A binder for this site on a MarR family transcriptional regulator from Microbacteriaceae has a mixed surface to satisfy. Exposed hydrophobic side chains lie among acidic loops, so it must cover the former without stranding charged groups away from water or a partner. The starting design is a helical minibinder of 63 residues.

Target sequence: MDTLPQVDALRGVSRSAFGQSYRLELMLAIARSEDGLCTLTELAQQTGVAMSSLQRPFQSLVDVGLISPVPDADSRYRYFLRNPSAAWTWAVELASAAQAR

Starting binder: MTESEEIEDRMRLVVIAYGIEMRQLEKNGEATDKNASDLLKKYSDRYEQLGKEAEEQKKKEAQ

This is the structural model for those sequences.
């Protein structure tokens, strides 16, 4: 099994498409959420990327409206909800193209 | 927070997410009987799944 080149390929495509190494794998993790809910902590665990490295690409997704904060005064975590968008389908397509190379 | 408590917290958020999406359907004029039924089923199934996971996790934590 060779998992390291797959991650490098994803990050190469992420830099080319978005200008940031981690955005593609972040978007893939969000796209895979069954209920569309996510937290930054959960996404860091799922990707294996340090939370500090994900803060900026995560905020970028909020800024462009791909995810939105859920209003919840009681949660220890800040939950976000995935919004419908073609961007999620495109992220899957980009990842598939990277792995085919 | 214990793992079962995290699951139960997500169950509460699933109800909130349902409310947000249902209000969005209504606002967009898309709350047909089919769309409303599909949305309810999606979130009800997820809520039930999480409830089962929370109970399984509680049994592990009690050991």
């Amino acid at each position: 099994m060779d998992t390291l080149p797959q991650v490098d390929a994803l990050r190469g495509v992420s830099r080319s498409a978005f200008g940031q190494s981690y955005r593609l794998e972040l978007m893939l993790a969000i796209a895979r959420s069954e209920d569309g809910l996510c937290t930054l902590t959960e996404l860091a665990q799922q990707t294996g990327v340090a939370m500090s490295s994900l803060q900026r690409p995560f905020q970028s997704l909020v800024d462009v409206g791909l995810i939105s904060p859920v209003p919840d005064a009681d949660s220890r975590y800040r939950y976000f909800l995935r919004n419908p968008s073609a961007a999620w389908t495109w992220a899957v397509e980009l990842a598939s193209a990277a792995q085919a190379r | 927070m214990t793992e079962s408590e995290e699951i139960e917290d997500r169950m509460r958020l699933v109800v909130i997410a349902y409310g947000i999406e249902m209000r969005q359907l209504e606002k967009n004029g898309e709350a047909t009987d089919k769309n409303a039924s599909d949305l309810l089923k999606k979130y009800s199934d997820r809520y039930e799944q999480l409830g089962k996971e929370a109970e399984e996790q509680k049994k592990k934590e009690a050991q």

All structures here are models, and every effect on binding is computed from them rather than measured. Each round edits the best design so far, called the template.

## Round 1

The edits are p.Leu13Met+p.Gln24Trp, both in the binder's first helix. Leu13 rests on the target's Leu37, Val70, Asp72 and Tyr79, while Gln24 has no lasting contact. Predicted affinity is higher, and the pair enters the template. Met13 keeps the same partners, and Trp24 reaches the target's Leu81, Asn83 and Pro84. Extra nonpolar coverage by the indole is a plausible cause, though neither edit is tested alone.

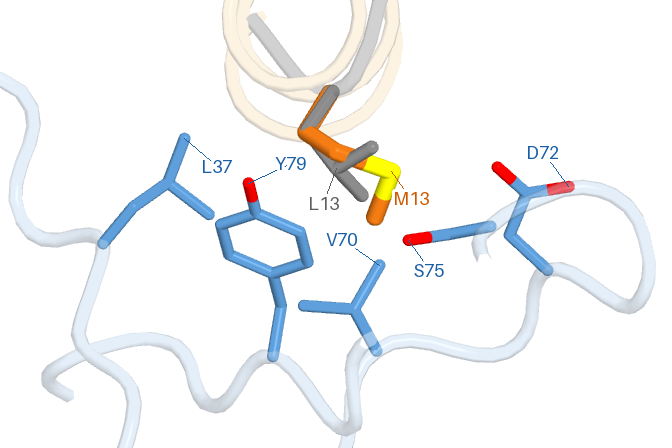
p.Leu13Met beside target Leu37, Val70, Asp72 and Tyr79, with the old side chain gray, the new one orange and target residues blue. Throughout, dashed lines are the polar contacts of just the one model drawn; some don't hold up in repeat predictions, and the text doesn't count them.

## Round 2

p.Ala54Leu enlarges a second-helix residue that makes no steady contact with the target. The edit is expected to hurt and is dropped. Leu54 finds no partner either, so the contacts leave the loss unexplained.

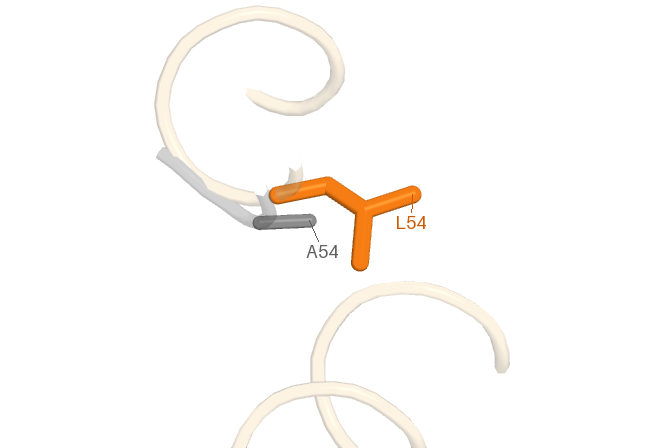
p.Ala54Leu, with no target residue close enough to draw.

## Round 3

p.Val14Trp+p.Ile16Tyr places aromatics in the first helix, where Val14 touches target Asp35 and Ile16 lies against target Val70 and Asp72. Predicted affinity falls sharply. The variant has no reliable placement on the target, perhaps because one or both rings are too bulky.

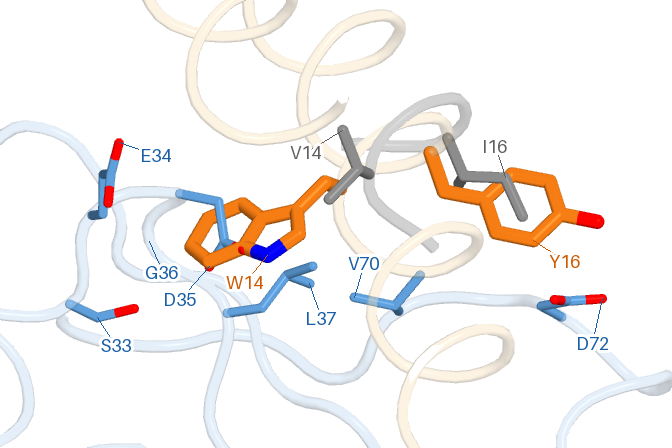
p.Val14Trp+p.Ile16Tyr laid onto the template's pose, near target Asp35, Leu37, Val70 and Asp72.

## Round 4

p.Tyr43Met replaces a second-helix ring that leans on target Asp35 and hydrogen-bonds to its backbone. This is expected to hurt badly, and no trustworthy pose emerges. Methionine lacks both ring and hydroxyl, and this round cannot say which matters.

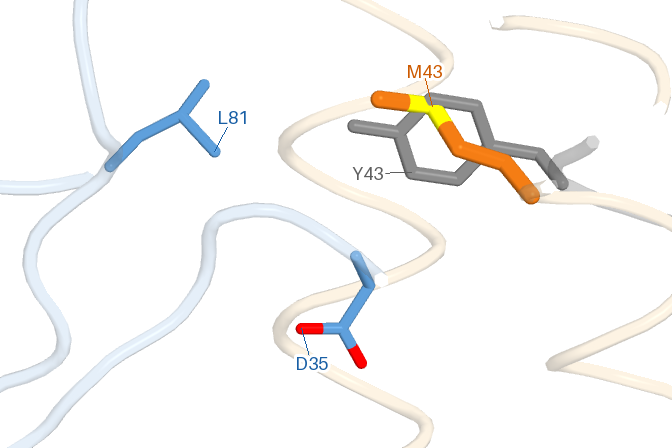
p.Tyr43Met on the template's pose, with target Asp35 and Leu81.

## Round 5

p.Gln49Glu adds a charge to a second-helix residue that only grazes target Glu34. Predicted affinity is lower. The new carboxylate sits close to that of Glu34, making repulsion the likely reason.

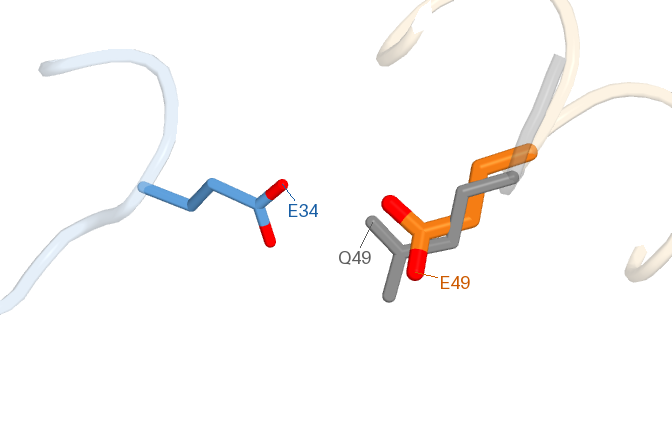
p.Gln49Glu beside target Glu34.

## Round 6

p.Ala17Leu enlarges a first-helix residue nestled against the target's Leu37 and Leu81. The result is a much lower predicted affinity, with no dependable binding mode. Leucine suits these neighbours chemically, but the space probably holds little more than a methyl group.

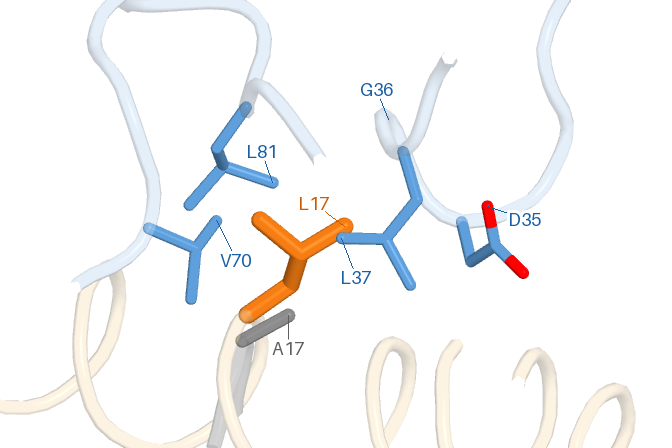
p.Ala17Leu overlaid on the template's pose, among target Leu37, Val70 and Leu81.

## Round 7

In p.Asp9Tyr+p.Met13Phe, the outgoing Asp9 hydrogen-bonds to the target's Ser75 and Tyr79, and Met13 covers its Leu37, Val70, Asp72 and Tyr79. Together the edits are expected to hurt greatly. The binder's position becomes uncertain. Lost hydrogen bonds, crowding by rigid rings, or both could be responsible.

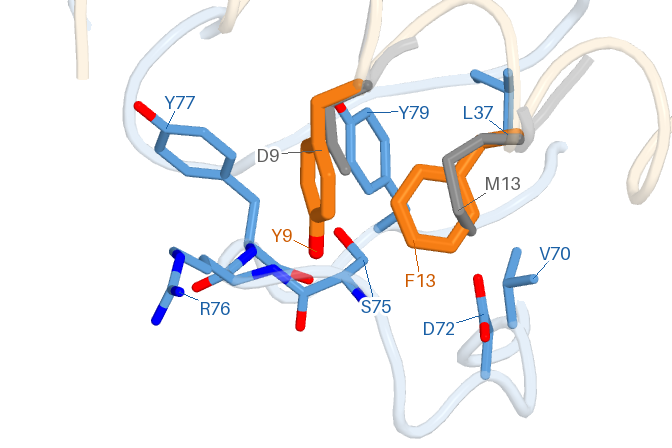
p.Asp9Tyr+p.Met13Phe on the template's pose, with target Leu37, Val70, Ser75 and Tyr79.

## Round 8

p.Glu21Asp shortens a first-helix side chain that brushes the target's Leu81 and Arg82. Predicted affinity drops steeply, and no convincing complex forms. Such faint contacts hardly explain this, though aspartate favours helices less and holds its charge nearer the backbone, possibly too near Leu81.

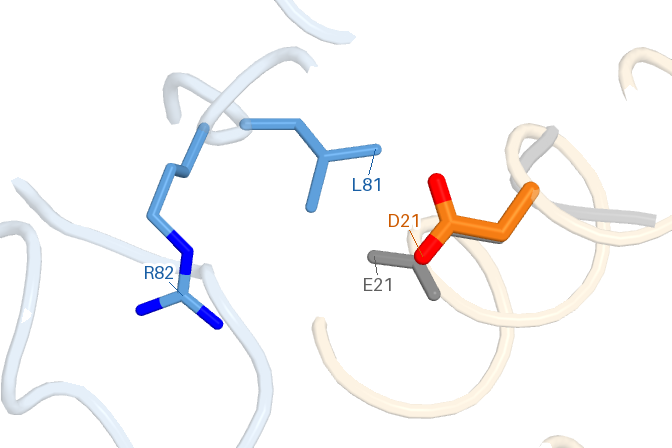
p.Glu21Asp placed on the template's pose, beside target Leu81 and Arg82.

## Round 9

p.Asp9Ile removes the carboxylate that hydrogen-bonds to target Ser75 and Tyr79. The edit is expected to hurt. Ile9 lies against the target's Asp74 and Ser75 but cannot replace those bonds. Binder Met1 also loses touch with target Arg76, and binder Glu6 loses its hydrogen bond to target Tyr77, suggesting that Asp9 helps register the helix against this loop.

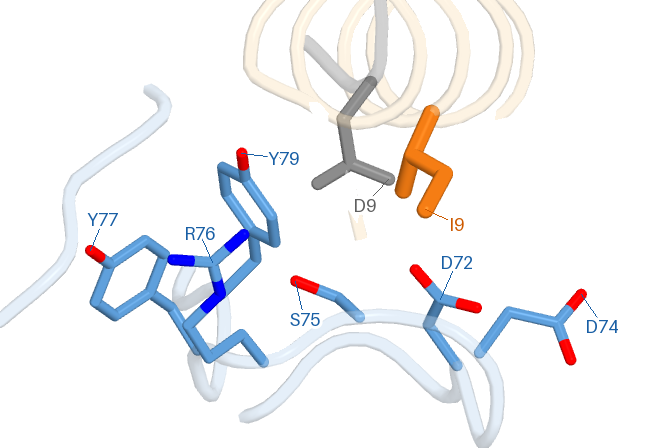
p.Asp9Ile with target Asp74, Ser75, Arg76, Tyr77 and Tyr79.

## Round 10

p.Glu3Lys reverses a charge near the start of the first helix, where Glu3 has no stable target contact. Predicted affinity is higher, so Lys3 joins the template. It makes no steady contact either. Long-range attraction to the acidic site is conceivable, but the contacts offer no explanation.

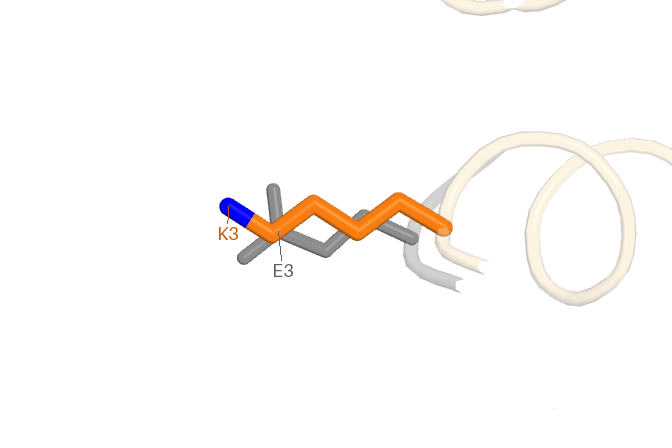
p.Glu3Lys, with no target residue within drawing range.

## Round 11

p.Arg10Tyr replaces a first-helix arginine that forms salt bridges with target Asp35 and Glu42, lies along Leu37 and hydrogen-bonds to its backbone. Predicted affinity is far lower, and the binder finds no credible pose. A neutral phenol presumably cannot stand in for a guanidinium between acids.

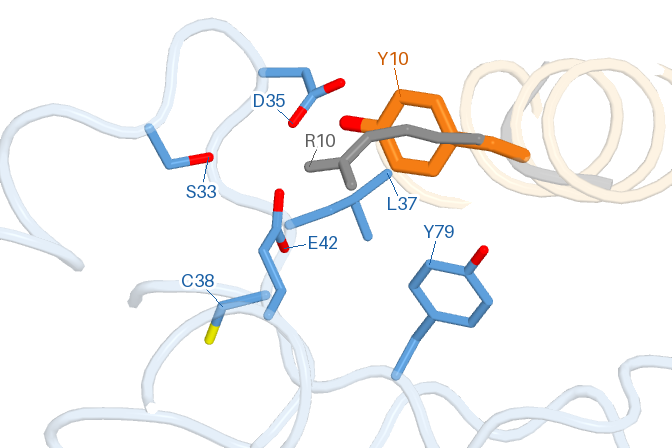
p.Arg10Tyr on the template's pose, with target Asp35, Leu37 and Glu42.

## Round 12

p.Ile20Leu+p.Gln49Val alters Ile20, which sits on target Leu81, and Gln49, at the fringe of target Glu34. Predicted affinity is essentially unchanged, and the template stays. Leu20 still covers Leu81, while Val49 makes no lasting contact. Barring effects that cancel, either isomer serves at 20 and the glutamine contributes little.

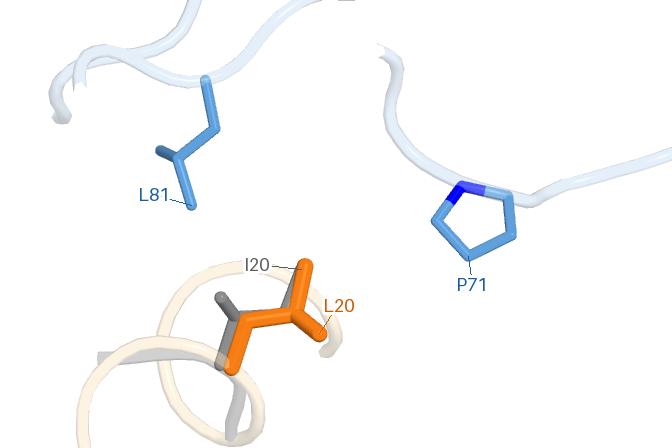
p.Ile20Leu near target Pro71 and Leu81.

## Round 13

p.Arg10Ser puts a small polar residue in place of the arginine that engages target Asp35, Glu42 and Leu37. It is expected to hurt severely. The binder adopts a different pose, with Ser10 touching and hydrogen-bonding to target Asp63. Serine probably has neither the reach nor the charge to hold the original arrangement.

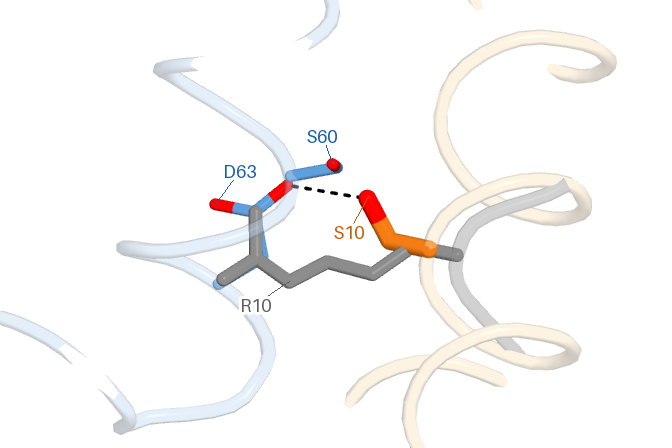
p.Arg10Ser with the old binder laid onto the new pose, near target Ser60 and Asp63.

## Round 14

p.Arg10Leu swaps the same arginine, with its salt bridges and its contact with target Leu37, for a hydrocarbon side chain. Predicted affinity is much lower, with no reliable docking. Leucine could in principle pack on Leu37, so the three substitutions together point to the long, positively charged side chain as the requirement.

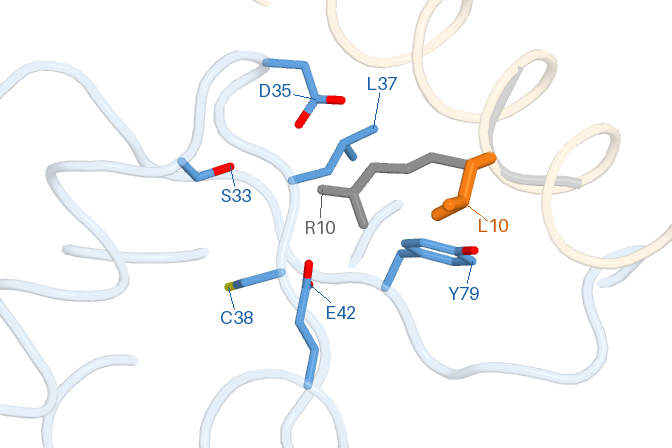
p.Arg10Leu overlaid on the template's pose, with target Asp35, Leu37 and Glu42.

## Round 15

p.Glu6Lys+p.Tyr43Phe changes two hydrogen-bonding residues: Glu6 bonds to and rests on target Tyr77, and Tyr43 bonds to the backbone of target Asp35. Predicted affinity holds about level, and neither edit is kept. Lys6 still lies on Tyr77, while Phe43 just skims Asp35. Both hydrogen bonds seem dispensable, unless the new charge offsets a loss. Set beside round 4, this suggests the ring at 43 matters more than its hydroxyl.

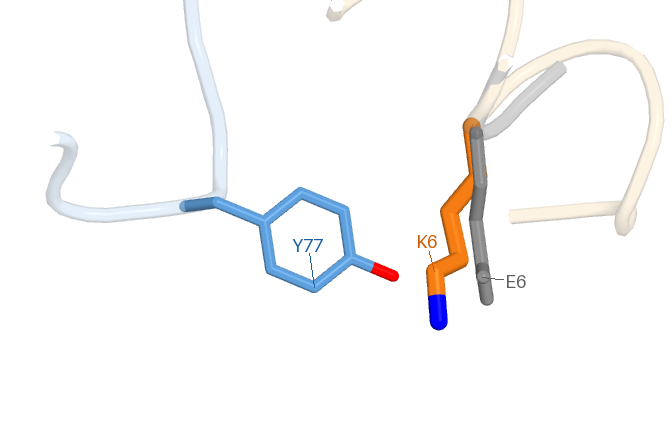
p.Glu6Lys beside target Tyr77.

## Round 16

p.Ile16Ser shrinks the residue lying against target Val70 and Asp72. Little changes in predicted affinity, and Ile16 stays. Ser16 scarcely reaches Val70, but binder Ile20 now packs there, which may make up the difference.

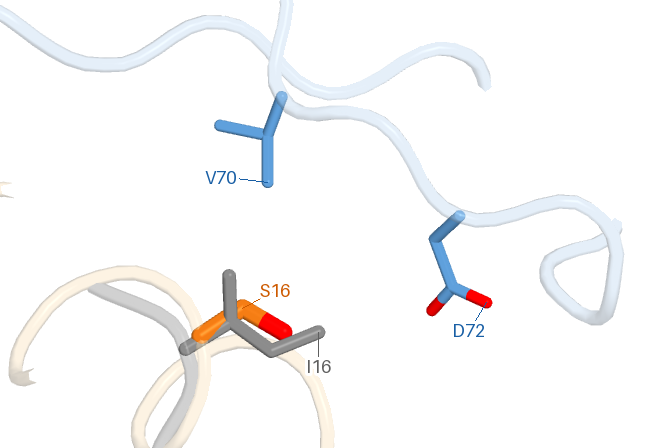
p.Ile16Ser with target Val70 and Asp72.

## Round 17

p.Glu21Leu removes the charge from a residue in marginal contact with target Leu81 and Arg82. The edit is expected to help and is carried forward. Leu21 settles onto the target's Leu81 and Pro84. This patch appears to prefer a nonpolar, helix-friendly side chain, consistent with aspartate faring poorly in round 8.

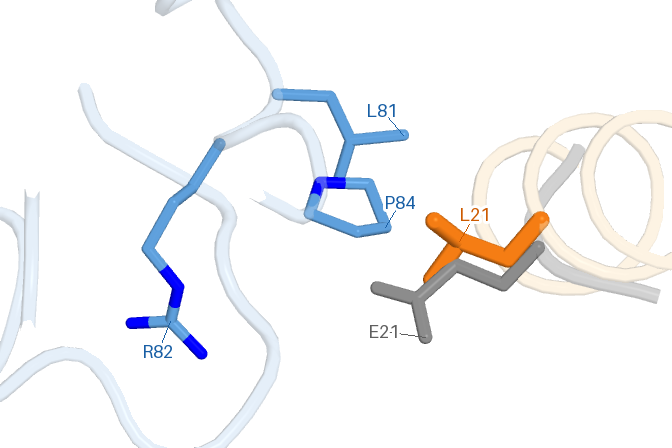
p.Glu21Leu with target Leu81, Arg82 and Pro84.

## Round 18

p.Ala17Glu brings a carboxylate to the spot where alanine meets target Leu37 and Leu81. Predicted affinity is far lower, and the pose is undetermined. As with leucine, size is the likely problem, perhaps compounded here by burying a charge.

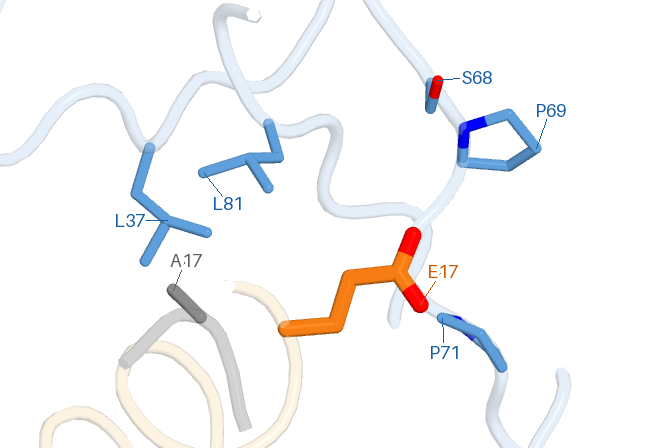
p.Ala17Glu on the template's pose, near target Leu37, Pro71 and Leu81.

## Round 19

p.Trp24Tyr+p.Tyr43Lys edits Trp24, which now rests on target Pro84, and Tyr43, which packs against and hydrogen-bonds to target Asp35. The pair is expected to hurt heavily, and no well-defined complex results. Losing the ring at 43 would fit round 4, but the smaller aromatic at 24 may contribute too.

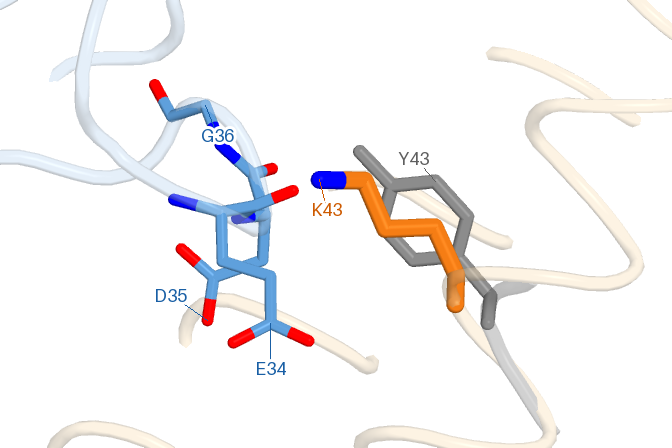
p.Tyr43Lys on the template's pose, beside target Glu34, Asp35 and Gly36.

## What this target wants

The best design is the template from round 17, carrying p.Glu3Lys+p.Leu13Met+p.Glu21Leu+p.Gln24Trp. Its predicted affinity is far higher than that of the starting design, and its interface is modelled with confidence.

Best binder: MTKSEEIEDRMRMVVIAYGILMRWLEKNGEATDKNASDLLKKYSDRYEQLGKEAEEQKKKEAQ

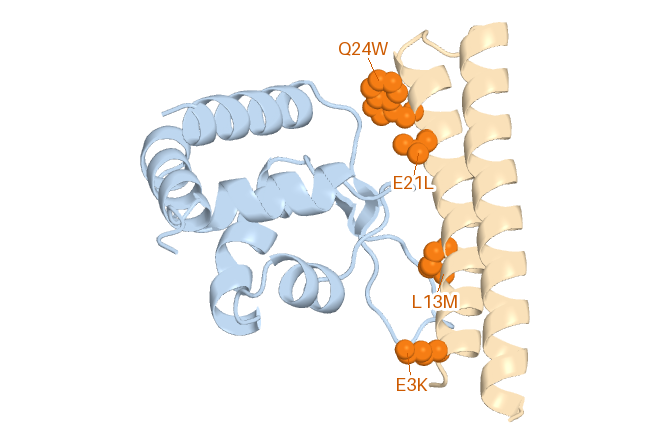
The whole complex, with the target pale blue, the binder pale orange and side chains that differ from the start as orange spheres.

The predictions favor a first helix with polar anchors at one end and nonpolar coverage toward the other. Binder Arg10 pairs with target Asp35 and Glu42, and none of its tested replacements is tolerated. Binder Asp9 supplies hydrogen bonds to target Ser75 and Tyr79. Further along, the models favor an aliphatic residue such as Met13 over target Leu37 and Val70, a small Ala17 against Leu37 and Leu81, and hydrophobic residues at 20, 21 and 24 over Leu81 and Pro84. The gain from Trp24 is not separated from that of Met13.

On the second helix, the predictions favor an aromatic ring at 43 beside target Asp35, and binder Arg46, never edited, forms salt bridges with target Glu34 and Asp35. Positions 6 and 16 appear to allow some variation, and Lys3 is favored for reasons the contacts do not reveal.

The changes predicted to be worth avoiding are loss of Arg10 or Asp9, larger residues at 17, aspartate at 21, loss of the ring at 43, an acid at 49 facing target Glu34, and leucine at 54. Aromatics introduced together at 9 and 13, or at 14 and 16, are also disfavored.